Engineer: The starting design is a helical minibinder against the IS66 transposase of Salmonella enterica.

Target: MREETVIGPDSCACPDCGQPLRHIRDEISERLDYIPAQFVVKRYVRPQYGCEGCQRVVSGRLPAQIIPKGIPEPGLVAQVLVSKFCDRQPLYHQQQVFARAGVELPVSTLAGWVGTACVWLMPLAELLRTELLSRPVLHADETPL

Starting design: SREEAVRANMEFFQLLENGASRRELRRSARRVRRAMDEIGASREEGVAIMVEGLMRFLHEQAQ

The predicted pose of the binder on its target:
Amino acid sequence: MREETVIGPDSCACPDCGQPLRHIRDEISERLDYIPAQFVVKRYVRPQYGCEGCQRVVSGRLPAQIIPKGIPEPGLVAQVLVSKFCDRQPLYHQQQVFARAGVELPVSTLAGWVGTACVWLMPLAELLRTELLSRPVLHADETPL
Amino acid sequence: SREEAVRANMEFFQLLENGASRRELRRSARRVRRAMDEIGASREEGVAIMVEGLMRFLHEQAQ
């Protein structure tokens, strides 16, 4: 993503002769900045409507919650797994990072997400020989065999 | 496409749930690898795609 700021001269009049300046070309300079990652709370609102004739209540369909009583969208779970297994970030460290962003996620909650995902992912990863599950990182915090 | 890769992962988990043979699982895993290779998925992208496929699969199980 690029943010653009146009910086013009202080005056549109020539400092030497006072006549109007005209645009010739743009000089472009780019500087790299860093915007920290942010949490997004996705709020789903399902208005309920009633039929005055038959008193039936109708509402919209809720998108899937993939982990029961679940709070995470798939992207958050994927990020936790990538950080733990690819970037070697222990769950307690991730908890501290999330807390600085204002999100309280207990280590036990993170561990539950990882545990559930790994039960299903391990057979596939063995057949794919992916670095996520072929690395010894699984042994320290998840009680791997 | 990325969507095809996600669906290939979903198929693997469906086969795993249904008790498919090891040969069937290997065949499905090769389809997953082929789909990920076609889009040039990095290691990190590959993990994200696997997780998305898993989460869609679990959703369909829960109805």

How does it sit?

Analyst: The structures and binding effects here are all computed predictions, not measurements. Binder helix 1 lays F12, F13, L16 and E17 against the largely hydrophobic target stretch from W120 to L127. Helix 2 meets target L127 and L128. Helix 3 runs from R43, which forms a salt bridge with target E131, past target V82 and P74, to Y-shaped L58 and aromatic F57 on target W120.

Engineer: Rate F13→Y, L16→I, R26→I and M55→Q together as positive, negative or null for affinity.

Analyst: Null, by prediction, so the start remains the working design. Binder Y13 loses target L121 and L124, and I16 loses W120, while Q55 hydrogen-bonds to the target's A64 backbone in a shifted pose. Gains and losses may cancel.

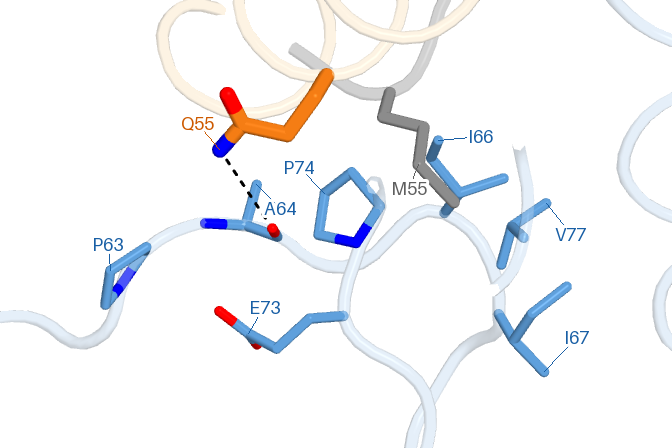
M55→Q near target A64, I66 and P74, with the old side chain gray, the new one orange and target residues blue. Dashes in these pictures mark polar contacts in a single prediction; the discussion ignores those that don't recur across predictions.

Engineer: What verdict would you give F13→R with L16→A?

Analyst: Strongly unfavourable; predicted binding drops a long way. The original residues cover target W120, L121, P123 and L124. This candidate cannot be placed reliably, so I can only infer that a charge and a shortened side chain suit that greasy patch poorly.

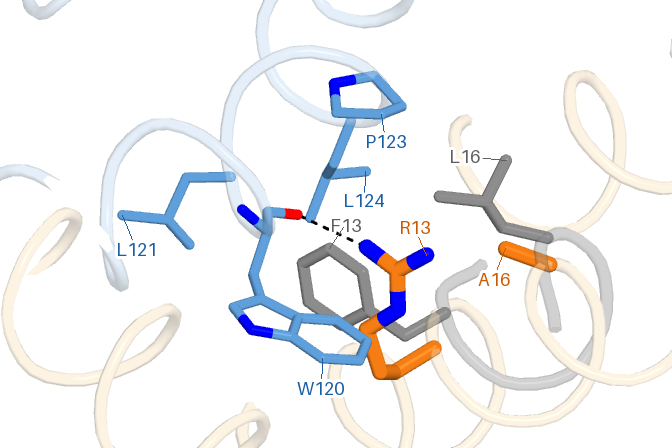
F13→R and L16→A beside target W120, L121, P123 and L124.

Engineer: If R43→Y and F57→Y were made, would binding suffer?

Analyst: No, it is predicted to improve, and both enter the working design. Binder Y43 keeps target C86 but gives up the salt bridge, and Y57 stays on target W120. Binder R56 and H59 now reach target Q65 and P68, which may help, though neither change can take the credit alone.

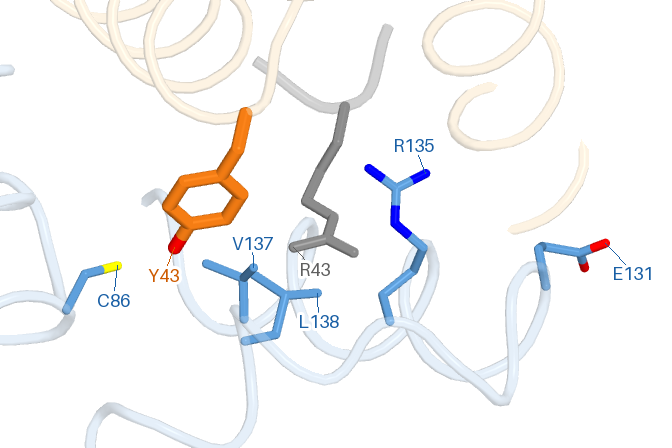
R43→Y near target C86 and E131.

Engineer: Would R33→A with R56→E compromise the binder's hold?

Analyst: Yes, the modelled hold weakens. Binder R33 rests on target L132, and R56 on Q65 and I67, whereas their replacements only graze the target. Losing the reach of those long side chains is a plausible cause.

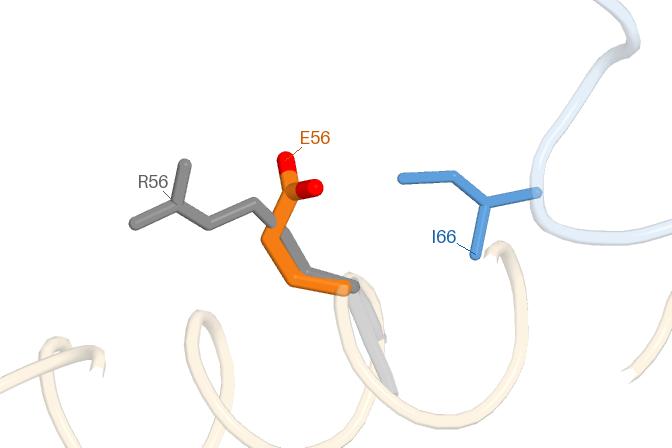
R56→E near target I66, with the old binder laid onto the new pose.

Engineer: How would you rate E17→K with R56→Q?

Analyst: Negative for predicted affinity. Binder K17 lies on target W120 just as the glutamate does, but Q56 loses target I67 and scarcely reaches Q65. That again suggests R56 is useful, although the charge reversal at 17 could contribute.

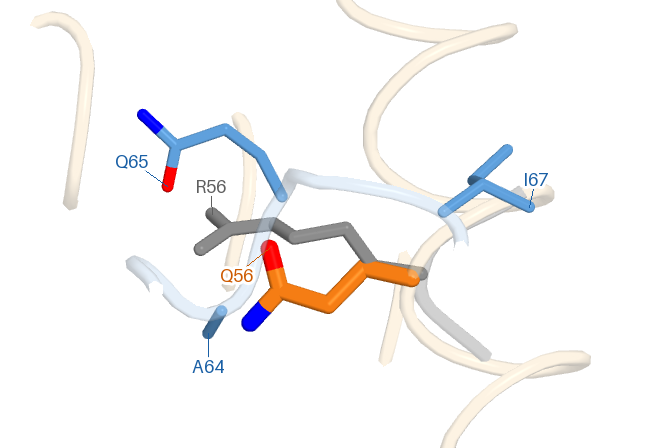
R56→Q near target A64, Q65 and I67.

Engineer: What is the verdict on E44→F?

Analyst: Favourable; computed binding goes up, and F44 joins the working design. The glutamate only brushes target V82, while the ring settles against G75, A78 and Q79. Small glycine and alanine residues probably leave a shallow surface on that helix which a flat ring covers well.

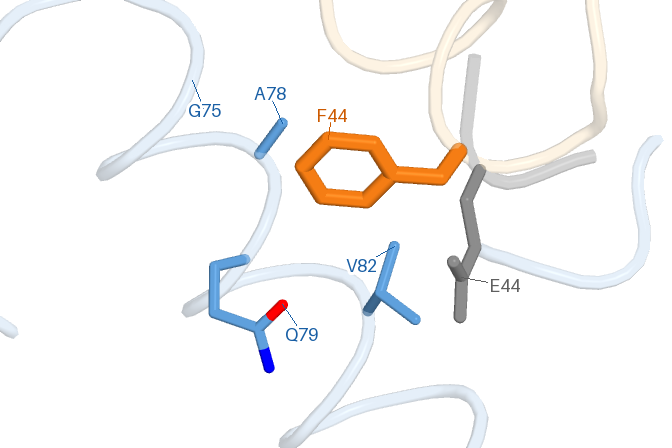
E44→F beside target G75, A78, Q79 and V82.

Engineer: Would binding suffer with M55→H?

Analyst: No, it is expected to hold steady, so M55 stays. The histidine trades target I67 and P74 for I71, and binder V51 slips off target A78, an apparently even exchange.

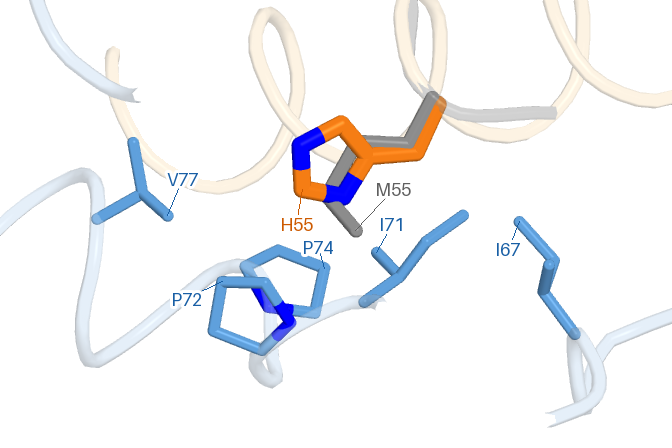
M55→H among target I67, I71 and P74.

Engineer: Would F44→S, E52→K, M55→Y and H59→V loosen the hold?

Analyst: Yes, severely, in the prediction. Binder S44 touches target V82 but abandons the ring's patch, and K52 nearly loses target P74. Binder Y55 hydrogen-bonds to the target's P72 backbone, and V59 moves from target I67 and P68 to P63 and A64. Losing the ring may contribute, but these changes cannot be separated.

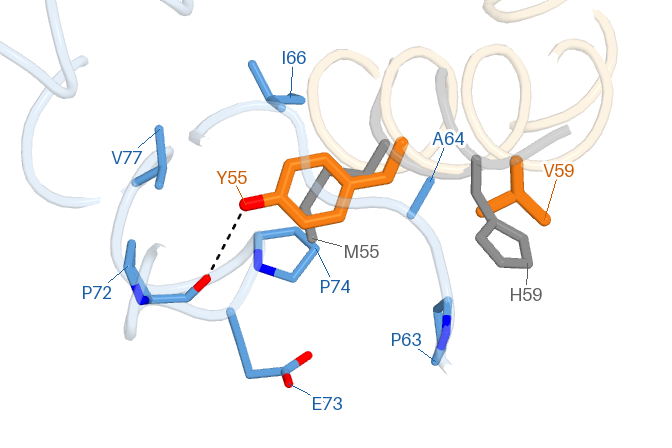
M55→Y and H59→V near target P63, A64, P72 and P74, with the old binder overlaid on the new pose.

Engineer: Positive, negative or null for Y43→R, F44→E, A48→R and M55→H?

Analyst: Positive for predicted affinity, and all four carry forward. The pose shifts. Binder R43 hydrogen-bonds to the backbone of target F85 and E131; R48, where alanine hardly touched, bonds to target Q79; and H55 bonds to the target's A64 backbone. Binder E44 rests on target V82. Since H55 alone is neutral and F44 helped earlier, the benefit seems to depend on the combination and its new seating.

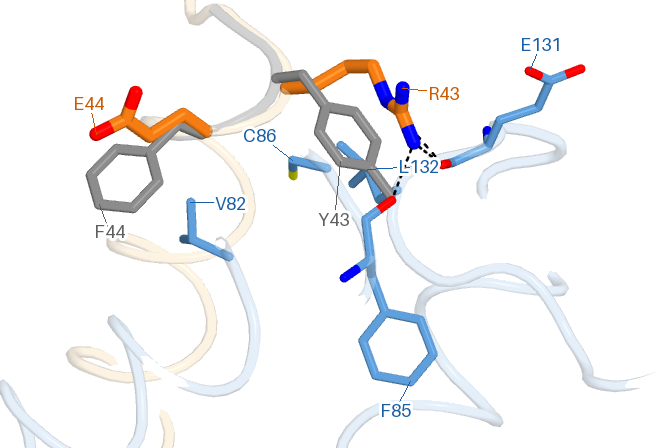
Y43→R and F44→E near target V82, F85 and E131, with the old binder laid onto the new pose.

Engineer: How do you judge R43→M with V47→E?

Analyst: Very unfavourable; modelled binding falls sharply. The pose moves, binder M43 ends up at target L138 and H139, and the hydrogen bonds from binder positions 43, 48 and 55 disappear. Binder V47 nestles against target V82 and L132, a nonpolar site that E47 leaves, probably because a carboxylate is costly to bury.

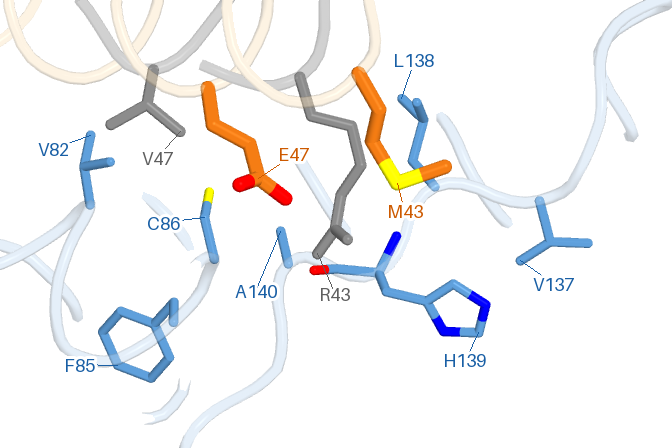
R43→M and V47→E near target V82, C86, L138 and H139.

Engineer: If L54→F were made, would binding suffer?

Analyst: Yes, it is predicted to. The ring keeps target W120 and adds I66, but binder L16 and E17 lose W120, and binder F13 loses target L121. Extra bulk here appears to lever helix 1 away from its patch.

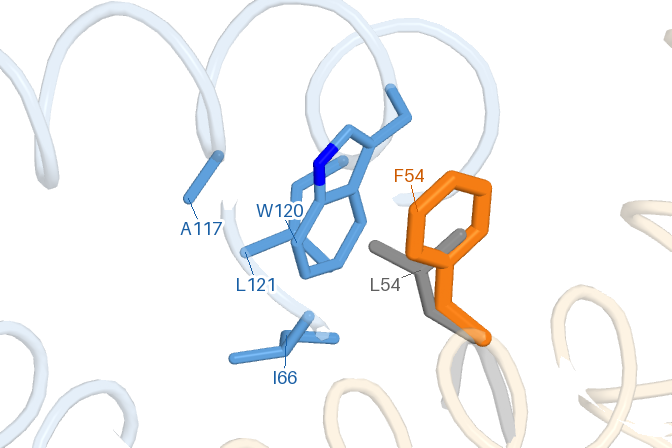
L54→F among target I66, A117, W120 and L121.

Engineer: Are L16→F and H55→M likely to compromise the hold?

Analyst: Yes, the computed hold is far weaker. Binder F16 touches the same target W120 and P123 as leucine. Binder M55 keeps target P74 but loses I66 and the A64 hydrogen bond, which its side chain cannot donate. Binder R43 also packs less widely. The lost bond is a reasonable suspect, though bulk at 16 may matter too.

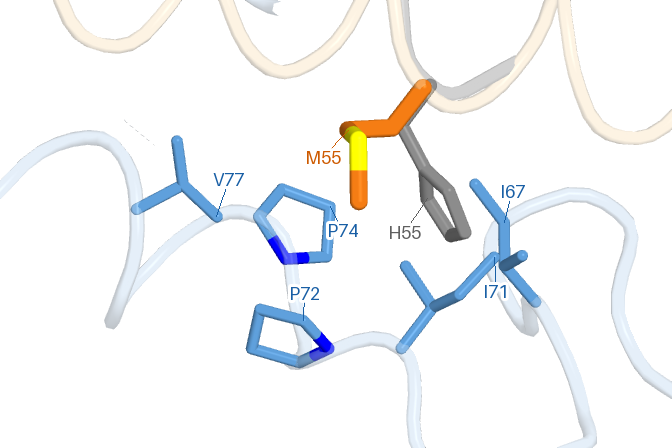
H55→M near target I67, I71 and P74, with the old binder overlaid on the new pose.

Engineer: Rate V51→F for affinity.

Analyst: Strongly negative, by prediction. Valine sits on target P74 and A78, and the ring extends to I66, V77 and L81. Yet binder H55 loses its bond to target A64, and binder L16 leaves target W120. The ring probably acts as a wedge, gaining local contact at the expense of overall fit.

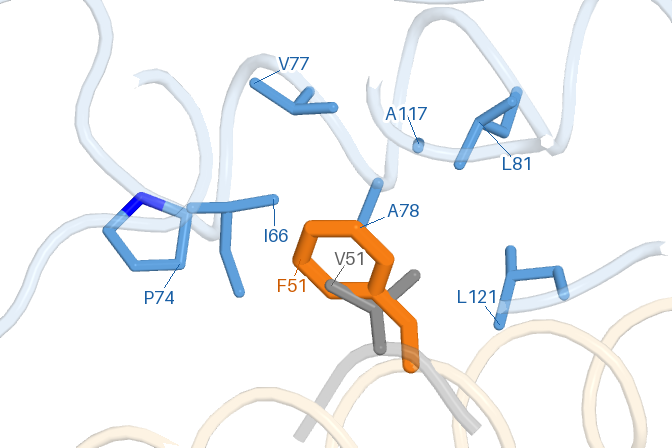
V51→F among target I66, P74, V77, A78 and L81.

Engineer: What verdict does R43→F get?

Analyst: Unfavourable; expected binding goes down. The ring retains target C86 but loses L132 and cannot hydrogen-bond to the F85 and E131 backbone. In this pose, the site seems to prefer arginine's donors to a plain aromatic surface.

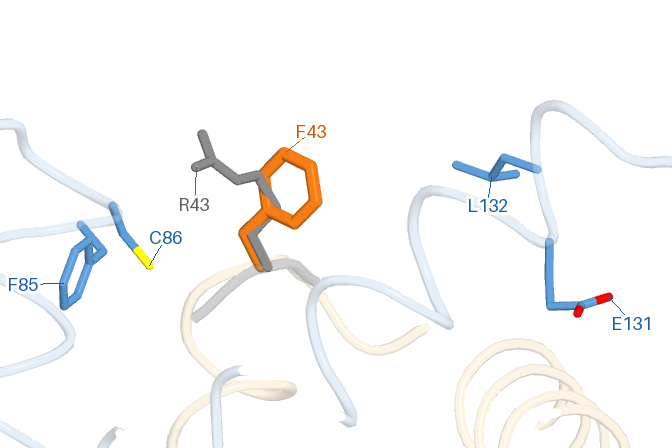
R43→F beside target F85, C86, E131 and L132.

Engineer: Would R43→Q with L54→A hurt binding?

Analyst: Yes, predicted binding suffers greatly. The shorter Q43 keeps only target C86, without the backbone bonds, and A54 merely skims target W120, which binder L16 also loses. Taken with the F54 candidate, this suggests leucine is a good size there, though the alanine's effect is not isolated.

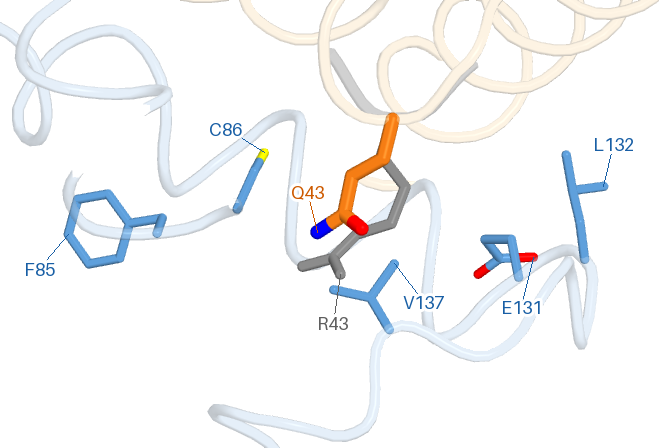
R43→Q beside target F85, C86, E131 and L132.

Engineer: Would L16→F, R43→F, R48→V and H55→M compromise the hold?

Analyst: Yes, it is predicted to weaken. In a shifted pose, binder F43 meets target V82, C86 and V137, V48 meets G75 and A78, and M55 meets I67 and P74, while F16 keeps leucine's partners. This nonpolar packing apparently does not repay the hydrogen bonds it replaces.

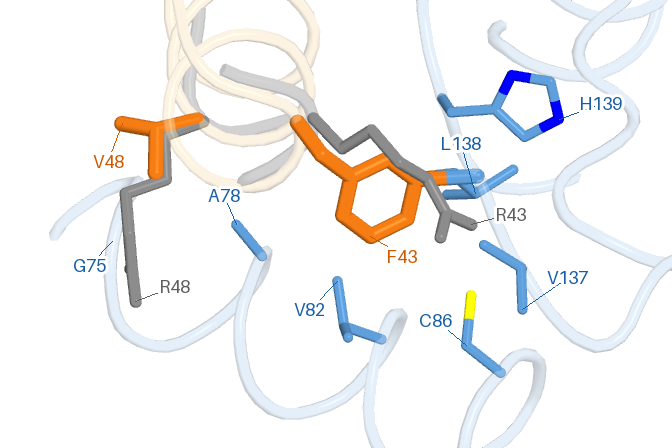
R43→F and R48→V near target G75, A78, V82 and C86, with the old binder laid onto the new pose.

Engineer: Which design comes out best?

Analyst: The working design, which differs from the start by A48→R, M55→H and F57→Y. Its predicted binding is far better than the start's, and its interface is modelled with confidence.

Final design: SREEAVRANMEFFQLLENGASRRELRRSARRVRRAMDEIGASREEGVRIMVEGLHRYLHEQAQ

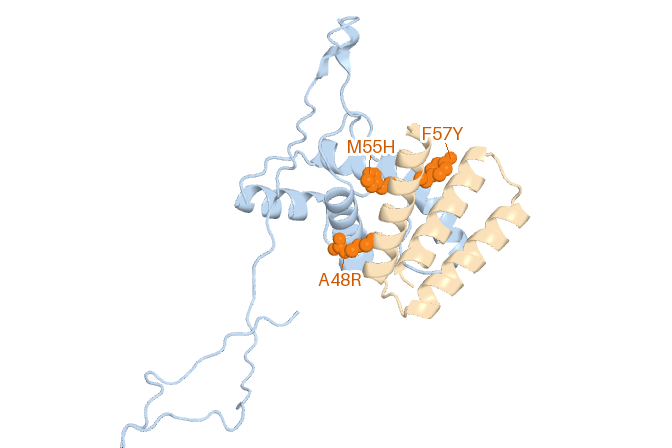
The whole final complex, with the target pale blue, the binder pale orange and side chains that differ from the start as orange spheres.

Engineer: What does this target want from a binder?

Analyst: The predictions favour a hydrophobic centre with polar anchors. Binder F12, F13, L16, M50, L54, Y57 and L58 cover the target helix around W120 and L124, while compact V47 and V51 fit against target V82, L132, P74 and A78. The anchors are hydrogen-bond donors: binder R43 to the target's F85 and E131 backbone, R48 to Q79, and H55 to the A64 backbone. They appear to work as a set; without them, a ring at binder position 44 helps.

The predictions argue against extra bulk at binder positions 51 and 54, and against replacing the anchors once they are seated. With less certainty, because those changes come in pairs, they also discourage charge at 13 or 47 and alanine at 16 or 54.